# Swapping residues in a minibinder against a DUF3224 protein

The target was a DUF3224 domain-containing protein from Candidatus Pelagibacterales.

Target sequence: MKKLLILCVFTLFNTYSFAETGKFNASGMGSWEVNVMDAGNGNMSITYDGNAGLSDKEDGSIFDKSTMHCIGGLTLTSGKFDDETGMCTFYLSDGEKVFINYKGKGTGGVGGSGNFIIIGGTGKYANISGTGFSSRQNLKGKAGMAHSMNQMSGEYTF

Starting minibinder: SEAIEELFEEFWEESKENKDKYREAISEIMSSANGDDVDKEKIEEQVDKYHEEFYEIFEEKLEKYEEIKREEEEEEEEQ

Backbone model:
Amino acid sequence: MKKLLILCVFTLFNTYSFAETGKFNASGMGSWEVNVMDAGNGNMSITYDGNAGLSDKEDGSIFDKSTMHCIGGLTLTSGKFDDETGMCTFYLSDGEKVFINYKGKGTGGVGGSGNFIIIGGTGKYANISGTGFSSRQNLKGKAGMAHSMNQMSGEYTF
Amino acid sequence: SEAIEELFEEFWEESKENKDKYREAISEIMSSANGDDVDKEKIEEQVDKYHEEFYEIFEEKLEKYEEIKREEEEEEEEQ
């Protein structure tokens, strides 16, 4: 009498880290330094460099309590633009960064909208990807300044 | 409205003052470096400080913006 052979075959399955997917719908307020070359008749070249704060309390996304720094430009033709290009760094509340490339269109002095792609990040966001839509309402400012109320929405995977 | 315009001017000016402090701090770090020996930890500290202070300004101004909008909505309803 003897013996029960207990064969415990525990294979350690390699668990892949599953990608984390999130949605965001953030609201923001921006303050921008602008440079304007005015060619008359609503024709202008504009560059901007500035910051916005972001809040996303409903979703609690990675963009909640973050700031962004953007540099970009656009050309107005008869008061409208469809060639805005910018790049932004998001400084996230966990101390990491995310980068986007934005393209937009709109009406000078009124606002604009467009799409962006997430092109990278730091730390755990090194392989982040995603896309989004951004819109803004511009508010009247004195020469050299611009103001915005911003809305940004989309999704990411990291 | 004039109250909203004034708020955004305050936001811009306070944001600019914070950015100017940051630019001067970065400039000093860069000028004390010997070319390739920039102190990256000091740079990161200034970047973090800049964004933390900017977020505090934003949060205060957003709160004021929301209050002004509430007051304007109340005035419209009284008409």
């Amino acid at each position: 009498m003897k013996k029960l052979l207990i064969l415990c075959v525990f294979t350690l399955f390699n668990t892949y880290s599953f990608a984390e997917t999130g949605k965001f719908n953030a609201s923001g307020m921006g303050s921008w330094e602008v440079n304007v070359m005015d060619a008359g008749n609503g024709n202008m070249s504009i560059t901007y460099d500035g910051n916005a704060g972001l809040s996303d309390k409903e979703d609690g996304s990675i963009f909640d309590k973050s700031t962004m720094h953007c540099i970009g430009g656009l050309t107005l033709t008869s008061g409208k633009f469809d060639d805005e290009t910018g790049m932004c760094t998001f400084y996230l509340s966990d101390g990491e960064k995310v980068f986007i490339n934005y393209k937009g269109k709109g009406t000078g002095g009124v606002g604009g909208s467009g799409n962006f792609i997430i092109i990278g990040g730091t730390g755990k966001y090194a392989n982040i990807s995603g896309t989004g839509f951004s819109s803004r309402q511009n508010l009247k400012g004195k020469a050299g300044m611009a103001h915005s109320m911003n809305q940004m929405s989309g999704e990411y995977t990291f | 409205s004039e109250a909203i315009e004034e708020l955004f001017e305050e936001f811009w000016e306070e944001s600019k003052e914070n950015k100017d402090k940051y630019r001067e701090a970065i400039s000093e770090i860069m000028s004390s470096a010997n070319g390739d020996d920039v102190d990256k930890e000091k740079i990161e500290e200034q970047v973090d400080k800049y964004h933390e202070e900017f977020y505090e300004i934003f949060e205060e101004k957003l709160e004021k913006y929301e209050e002004i909008k509430r007051e304007e909505e109340e005035e419209e309803e009284e008409q």

Every structure here, and every verdict on whether a swap strengthened or weakened binding, came from computation rather than experiment.

1. The first mutant combined E5W in the binder's first helix with F58V in its second, and it scored below the starting sequence. Position 5 made no lasting contact with the target as either residue. F58 had lain across target G28, M29, G53 and L54, whereas valine reached only G53. Glycines leave the face of a sheet open to a flat ring, so losing that cover was the likelier cause.

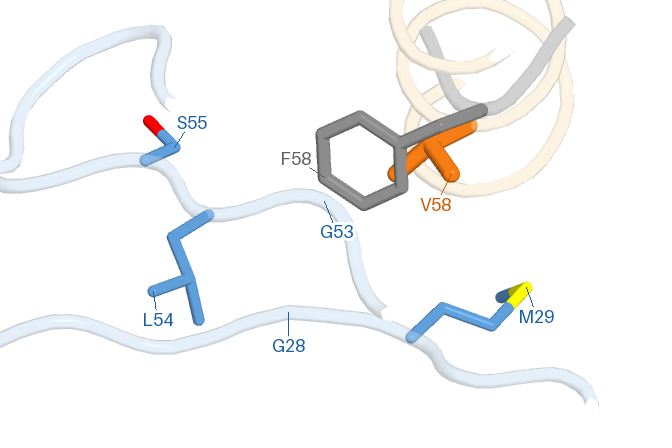
F58V beside target G28, M29, G53, L54 and S55, with the old side chain in gray, the new one in orange and the target's residues in blue. Each close-up shows one of several predicted models, with close polar atoms joined by dashes; some don't hold up in repeat predictions, and the text doesn't count them.

2. Y55E and K61V, both in helix 2, had a strongly negative predicted effect. In the parent sequence, Y55 rested against target K65, S66 and T67, while K61 only grazed target M29. The mutant could not be placed reliably on the target. The tyrosine had more packing to lose, which made its replacement the main suspect.

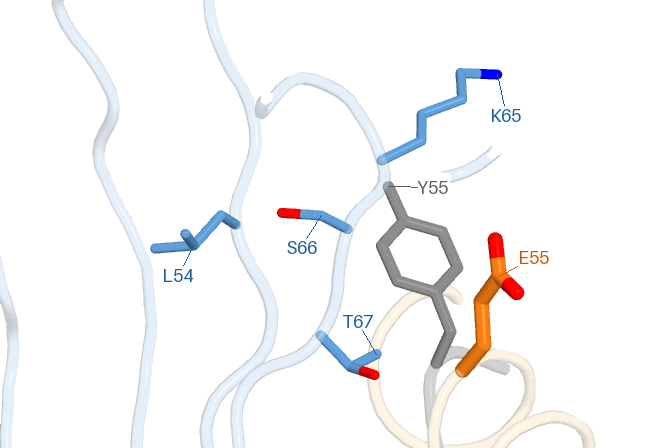
Y55E with target L54, K65, S66 and T67.

3. With H51Y and F54M in helix 2, the design was expected to be a much weaker binder. Tyrosine kept the histidine's contact with target Y91 and added H69, but gave up the hydrogen bond to T67. Methionine held on to target N51 while losing the phenylalanine's contacts with A52 and T67. Binder V47 also came away from target Y91, so the new side chains seemed to fit this whole patch less well.

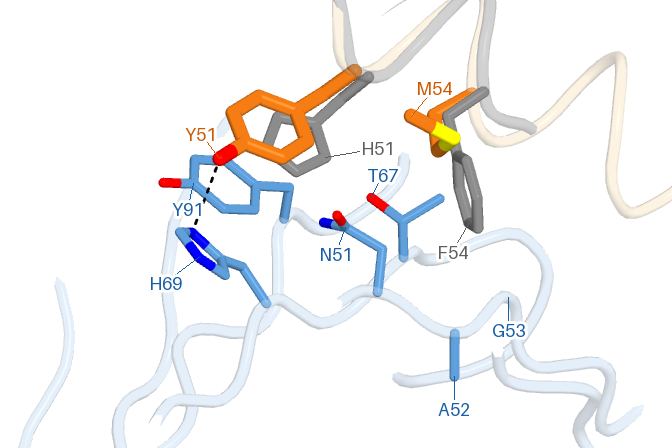
H51Y and F54M among target N51, A52, G53, T67, H69 and Y91.

4. Pairing S15T in helix 1 with Y55E gave a mutant far inferior by the score. Threonine formed a hydrogen bond to target S31, which serine had only brushed. Glutamate at 55 kept target T67 but lost K65 and S66, and it formed no salt bridge with that lysine. The new bond apparently could not make up for the missing ring.

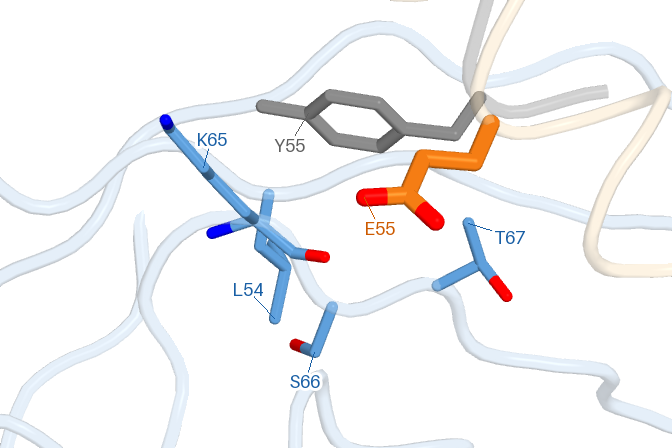
The Y55E swap next to target L54 and K65 through T67.

5. K16G in helix 1, together with Y55E, was predicted to be very harmful. Binder K16 had leaned on target E33, and the mutant had no dependable bound structure to compare. Glycine removes the side chain and tends to loosen a helix, which may have added to the damage. Still, Y55E had now fared badly with three different partners.

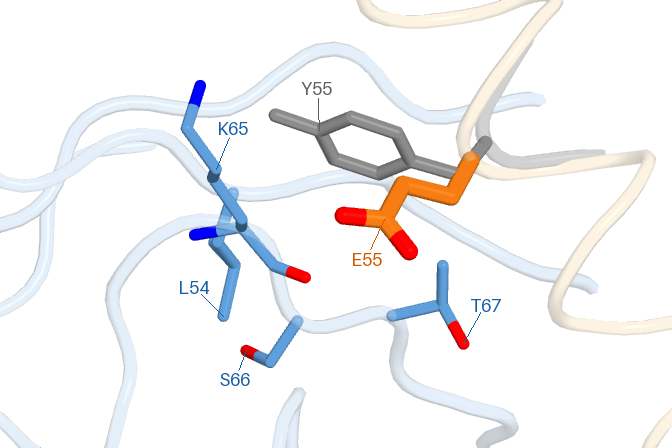
Target L54, K65, S66 and T67 around the binder's Y55E.

6. The mutant carrying E9D in helix 1 and Y65D in helix 2 scored below the parent sequence. E9 had formed a salt bridge with target K142, which the shorter aspartate hardly reached, and D65 lost the tyrosine's packing against target M149. Elsewhere, binder K19 gained a salt bridge and a backbone hydrogen bond with target D49, but binder D20 came near the like-charged target E33. Either swap could have been responsible.

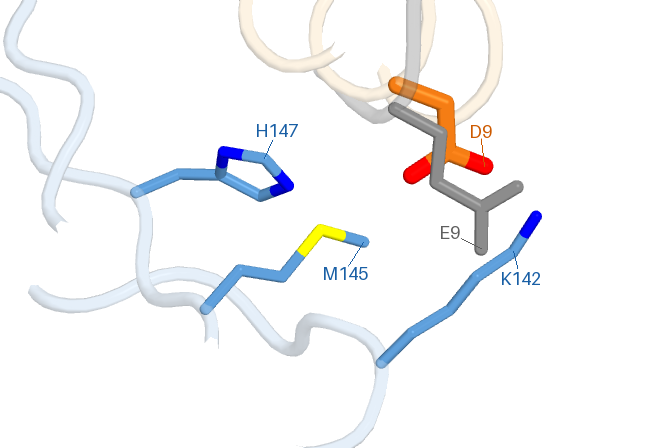
E9D with target K142, M145 and H147.

7. S15T with Y55D scored far below the parent sequence. T15 again hydrogen-bonded to target S31, and aspartate at 55, like glutamate, retained only target T67. An added contact between binder F58 and target S55 did not compensate. Neither acid appeared able to stand in for the broad surface of tyrosine.

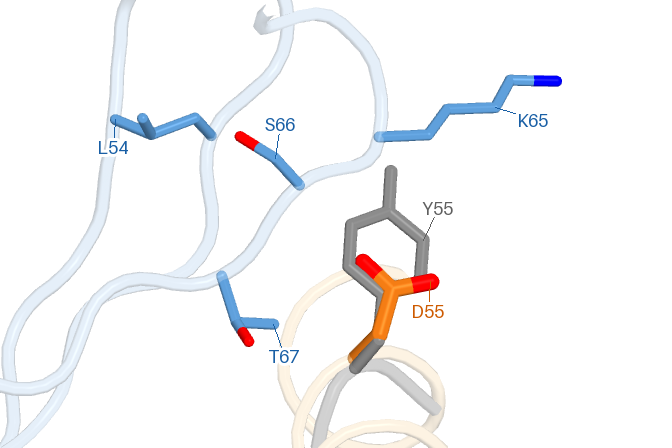
Y55D beside target L54, K65, S66 and T67.

8. For E9R and F58I, the predicted effect was strongly negative. No convincing complex emerged, leaving only the old contacts as clues. Arginine put a positive charge where E9 had paired with target K142, and isoleucine put a branched side chain where a flat ring had covered target G28 and G53. Both were plausible liabilities.

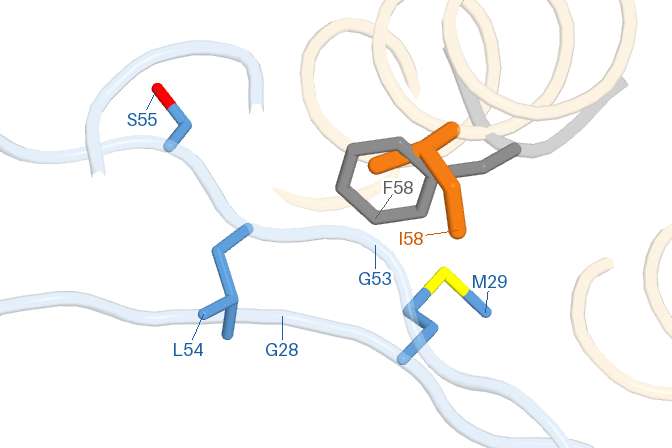
F58I with target G28, M29, G53, L54 and S55.

9. S15V and K19N, both in helix 1, were together predicted to be helpful. Valine, like serine, only skimmed target S31, and asparagine gave up the lysine's salt bridge to target E33. Binder W12 lost its contacts with target S31 and the W32 backbone, and binder K16 left E33. In helix 2, however, F58 gained target S55 and Y65 gained target M29. A small shift in seating may have favored that helix, but the contacts at the swapped positions did not explain the gain. This mutant became the parent sequence.

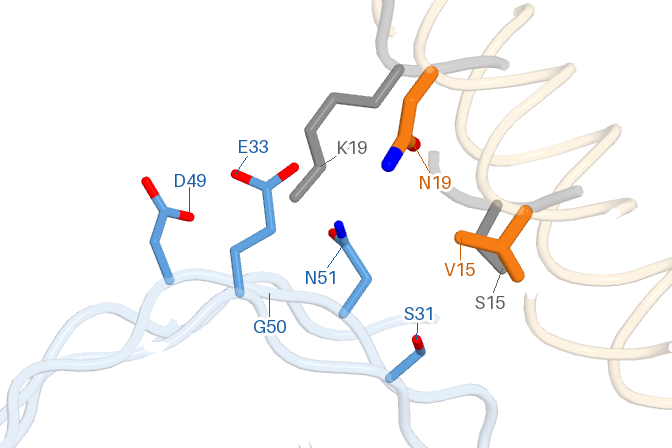
K19N and S15V near target S31, E33, D49, G50 and N51.

10. Adding K61M and E66Q in helix 2 made the design far inferior by the score. In the new parent sequence, K61 lay against target M29 and E66 formed a salt bridge with target K57. Neutral glutamine could not keep that charge pairing, but the mutant's position on the target was too uncertain to show what had mattered.

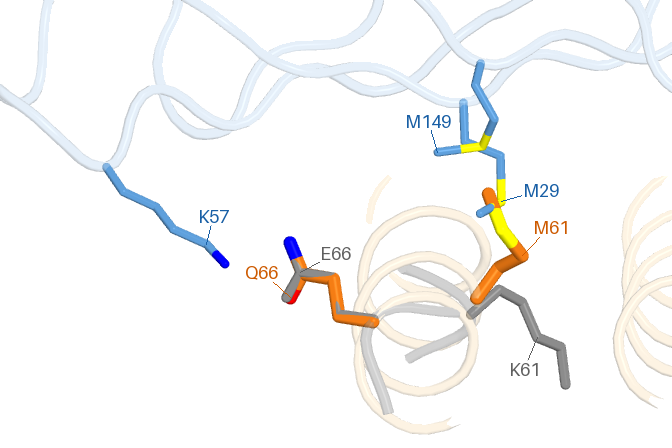
K61M and E66Q overlaid on the parent's pose, with target M29, K57 and M149.

11. F54A and F58Q were expected to make a much weaker binder. These rings sat a turn apart on helix 2, with F54 on target N51, A52 and T67, and F58 on the neighboring patch around G28 and G53. No reliable binding arrangement was found, probably because a tiny alanine and a polar glutamine left too little hydrophobic surface at the center of the interface.

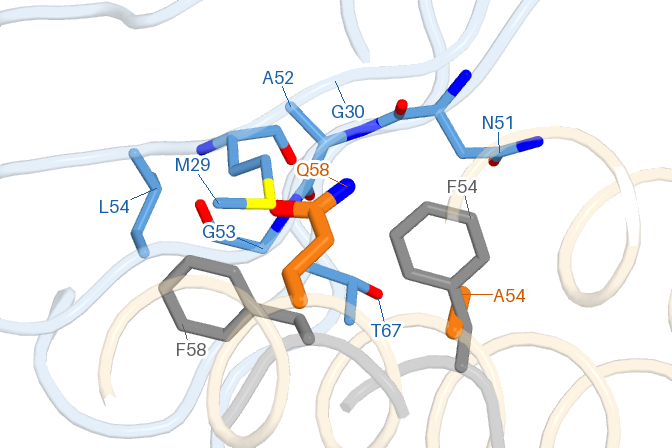
F58Q and F54A laid over the parent's pose, with target M29, G30, N51 through L54 and T67.

12. The combination of H51S and Y55W scored far below the parent sequence. H51 had hydrogen-bonded to target T67 and touched Y91, while Y55 had covered target K65 and T67. How the mutant would sit was unresolved. Serine may have been too short or tryptophan too bulky, and keeping a ring at 55 was not enough in this pairing.

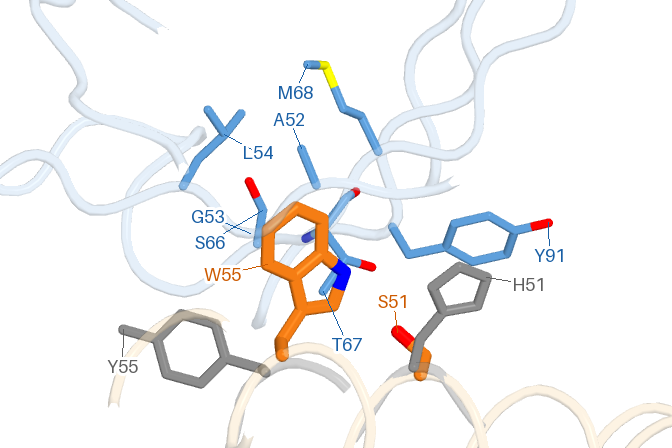
Y55W and H51S superimposed on the parent's pose, near target A52 through L54, S66 through M68 and Y91.

13. R23L in helix 1 and F58R in helix 2 were predicted to be very harmful. Leucine could not maintain the salt bridge from R23 to target E33, and arginine at 58 brought a charge to the uncharged patch around target M29 and G53. With no trustworthy model of the complex, either explanation remained an inference.

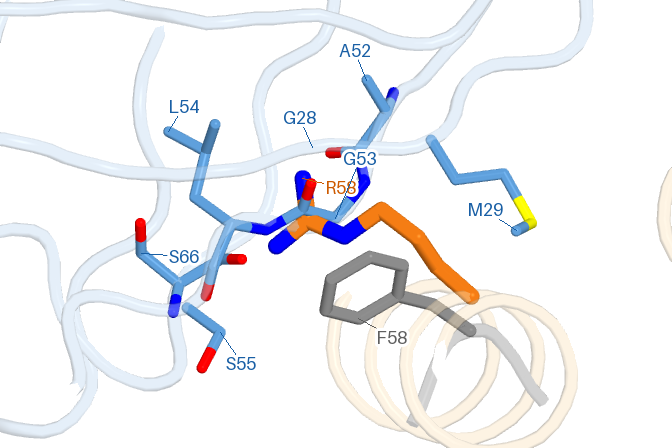
F58R placed in the parent's pose, with target G28, M29, A52 through S55 and S66.

14. F8K in helix 1, combined with F58E, had a large negative predicted effect. F8 had nestled among target M29, L139, H147 and M149, a mostly hydrophobic cluster, and F58 had shared M29 with it. The mutant found no well-defined position on the target, consistent with the cost of burying charges where two rings had been.

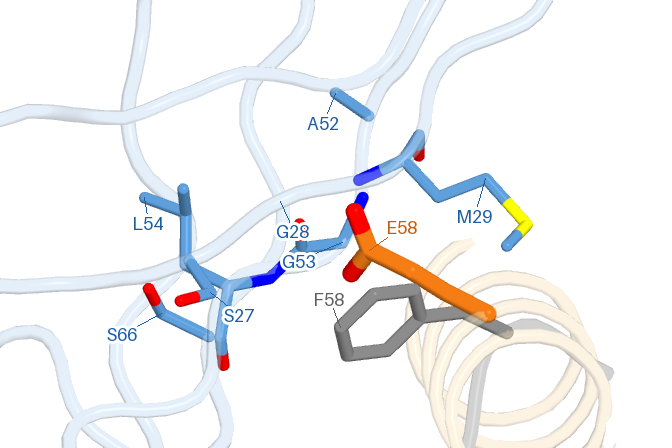
F58E overlaid on the parent's pose, with target S27 through M29, A52 through L54 and S66.

15. The mutant with Y55L and E66Q was far inferior by the score. Leucine preserved the contacts with target K65 and T67, and binder E59 even gained a salt bridge to K65, while Q66 lost the bridge to target K57. That loss may have mattered, since both mutants containing E66Q did poorly. Leucine may also have covered the same residues less fully than tyrosine.

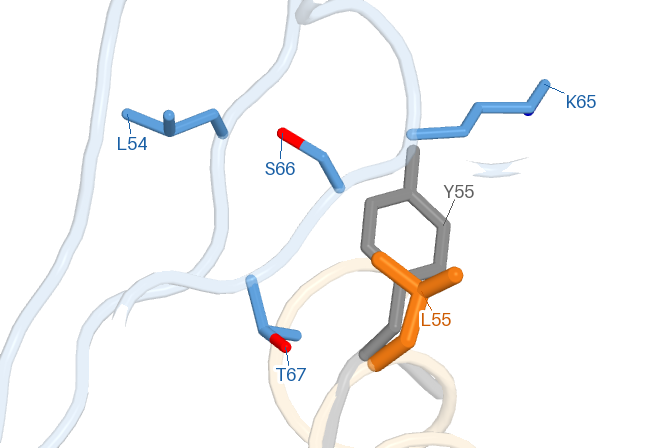
Y55L alongside target L54, K65, S66 and T67.

16. With W12E in helix 1 and L62F in helix 2, the design was expected to be a stronger binder. Glutamate kept the tryptophan's contacts with target M145 and H147, added packing against K142, and hydrogen-bonded to both H147 and the K142 backbone. At 62, leucine had met only target M29, whereas phenylalanine also reached S27, S55 and M149. The polar bonds and the wider packing could each have contributed. Both swaps joined S15V and K19N in the parent sequence.

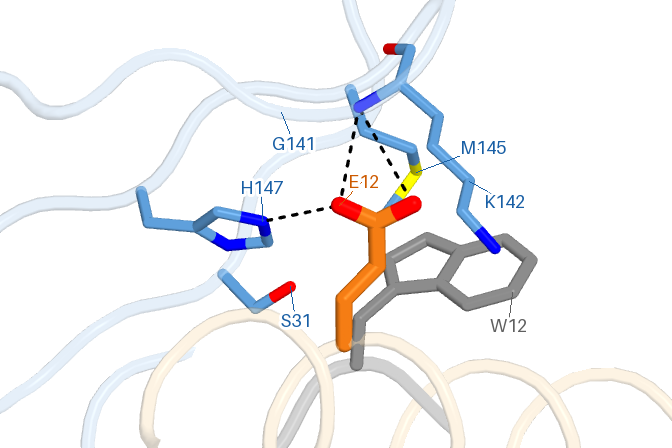
W12E with target S31, G141, K142, M145 and H147.

17. F11M in helix 1 and Y65Q in helix 2 scored far below the updated parent sequence. F11 had stretched over target M29, G30 and S31, and Y65 had rested on target M29 and M149. The mutant's placement was unreliable. Flexible side chains were probably poor substitutes for rings on this surface of glycine and methionine.

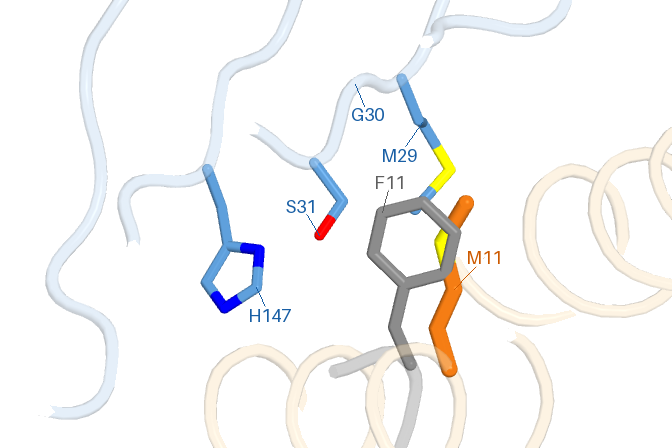
F11M laid over the parent's pose, with target M29, G30, S31 and H147.

18. E12M and R23F, both in helix 1, were predicted to be very harmful. Methionine still touched target K142 and H147 but lost M145 and the glutamate's hydrogen bonds. Phenylalanine gave up the salt bridge to target E33 without finding a stable partner, and binder Y65 slipped off target M29. This suggested that at least one of the swapped positions depended on polar contacts.

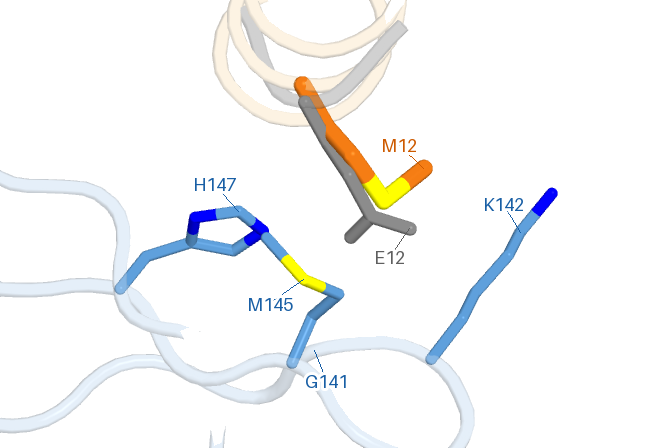
E12M beside target G141, K142, M145 and H147.

The best design overall was mutant 16, which carried W12E, S15V, K19N and L62F. It scored far above the starting sequence, and its interface was predicted with confidence.

Final sequence: SEAIEELFEEFEEEVKENNDKYREAISEIMSSANGDDVDKEKIEEQVDKYHEEFYEIFEEKFEKYEEIKREEEEEEEEQ

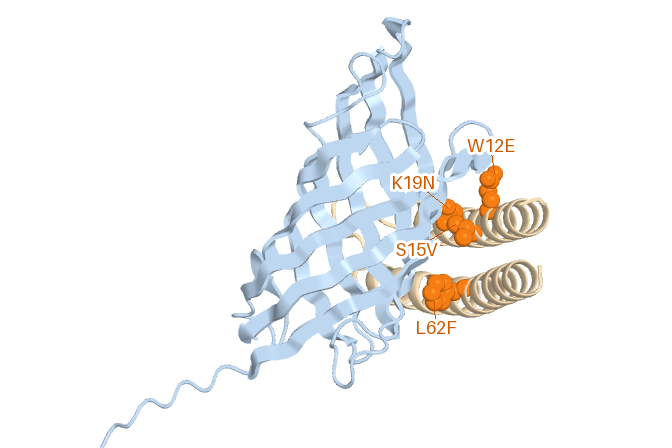
The whole final complex, with the target in pale blue, the binder in pale orange and the side chains that differ from the start as orange spheres.

Against this target, the predictions favored aromatic side chains spread across the exposed strands. Binder F8, F11, F58, F62 and Y65 surrounded target M29, with F11 and F58 covering nearby glycines. F54 and Y55 extended that layer to target N51, A52, K65 and T67. Smaller nonpolar residues also took part, with V15 on target S31 and V47 on target Y91.

Around this core, the favored design used polar side chains with specific partners: E12 for target H147 and the K142 backbone, R23 for target E33, H51 for target T67, and the untested Y50 for target N51. Neither the tryptophan at 12 nor the salt bridge from K19 was essential to a better score.

The predictions argued against acids at binder position 55, against giving up the ring at 58, and against replacing the other core rings with small, flexible or charged residues. They also disfavored making 12 and 23 hydrophobic together, and possibly neutralizing E66. Because every mutant carried two swaps, the firmest lesson was the one repeated with many partners: keep tyrosine at 55 and phenylalanine at 58.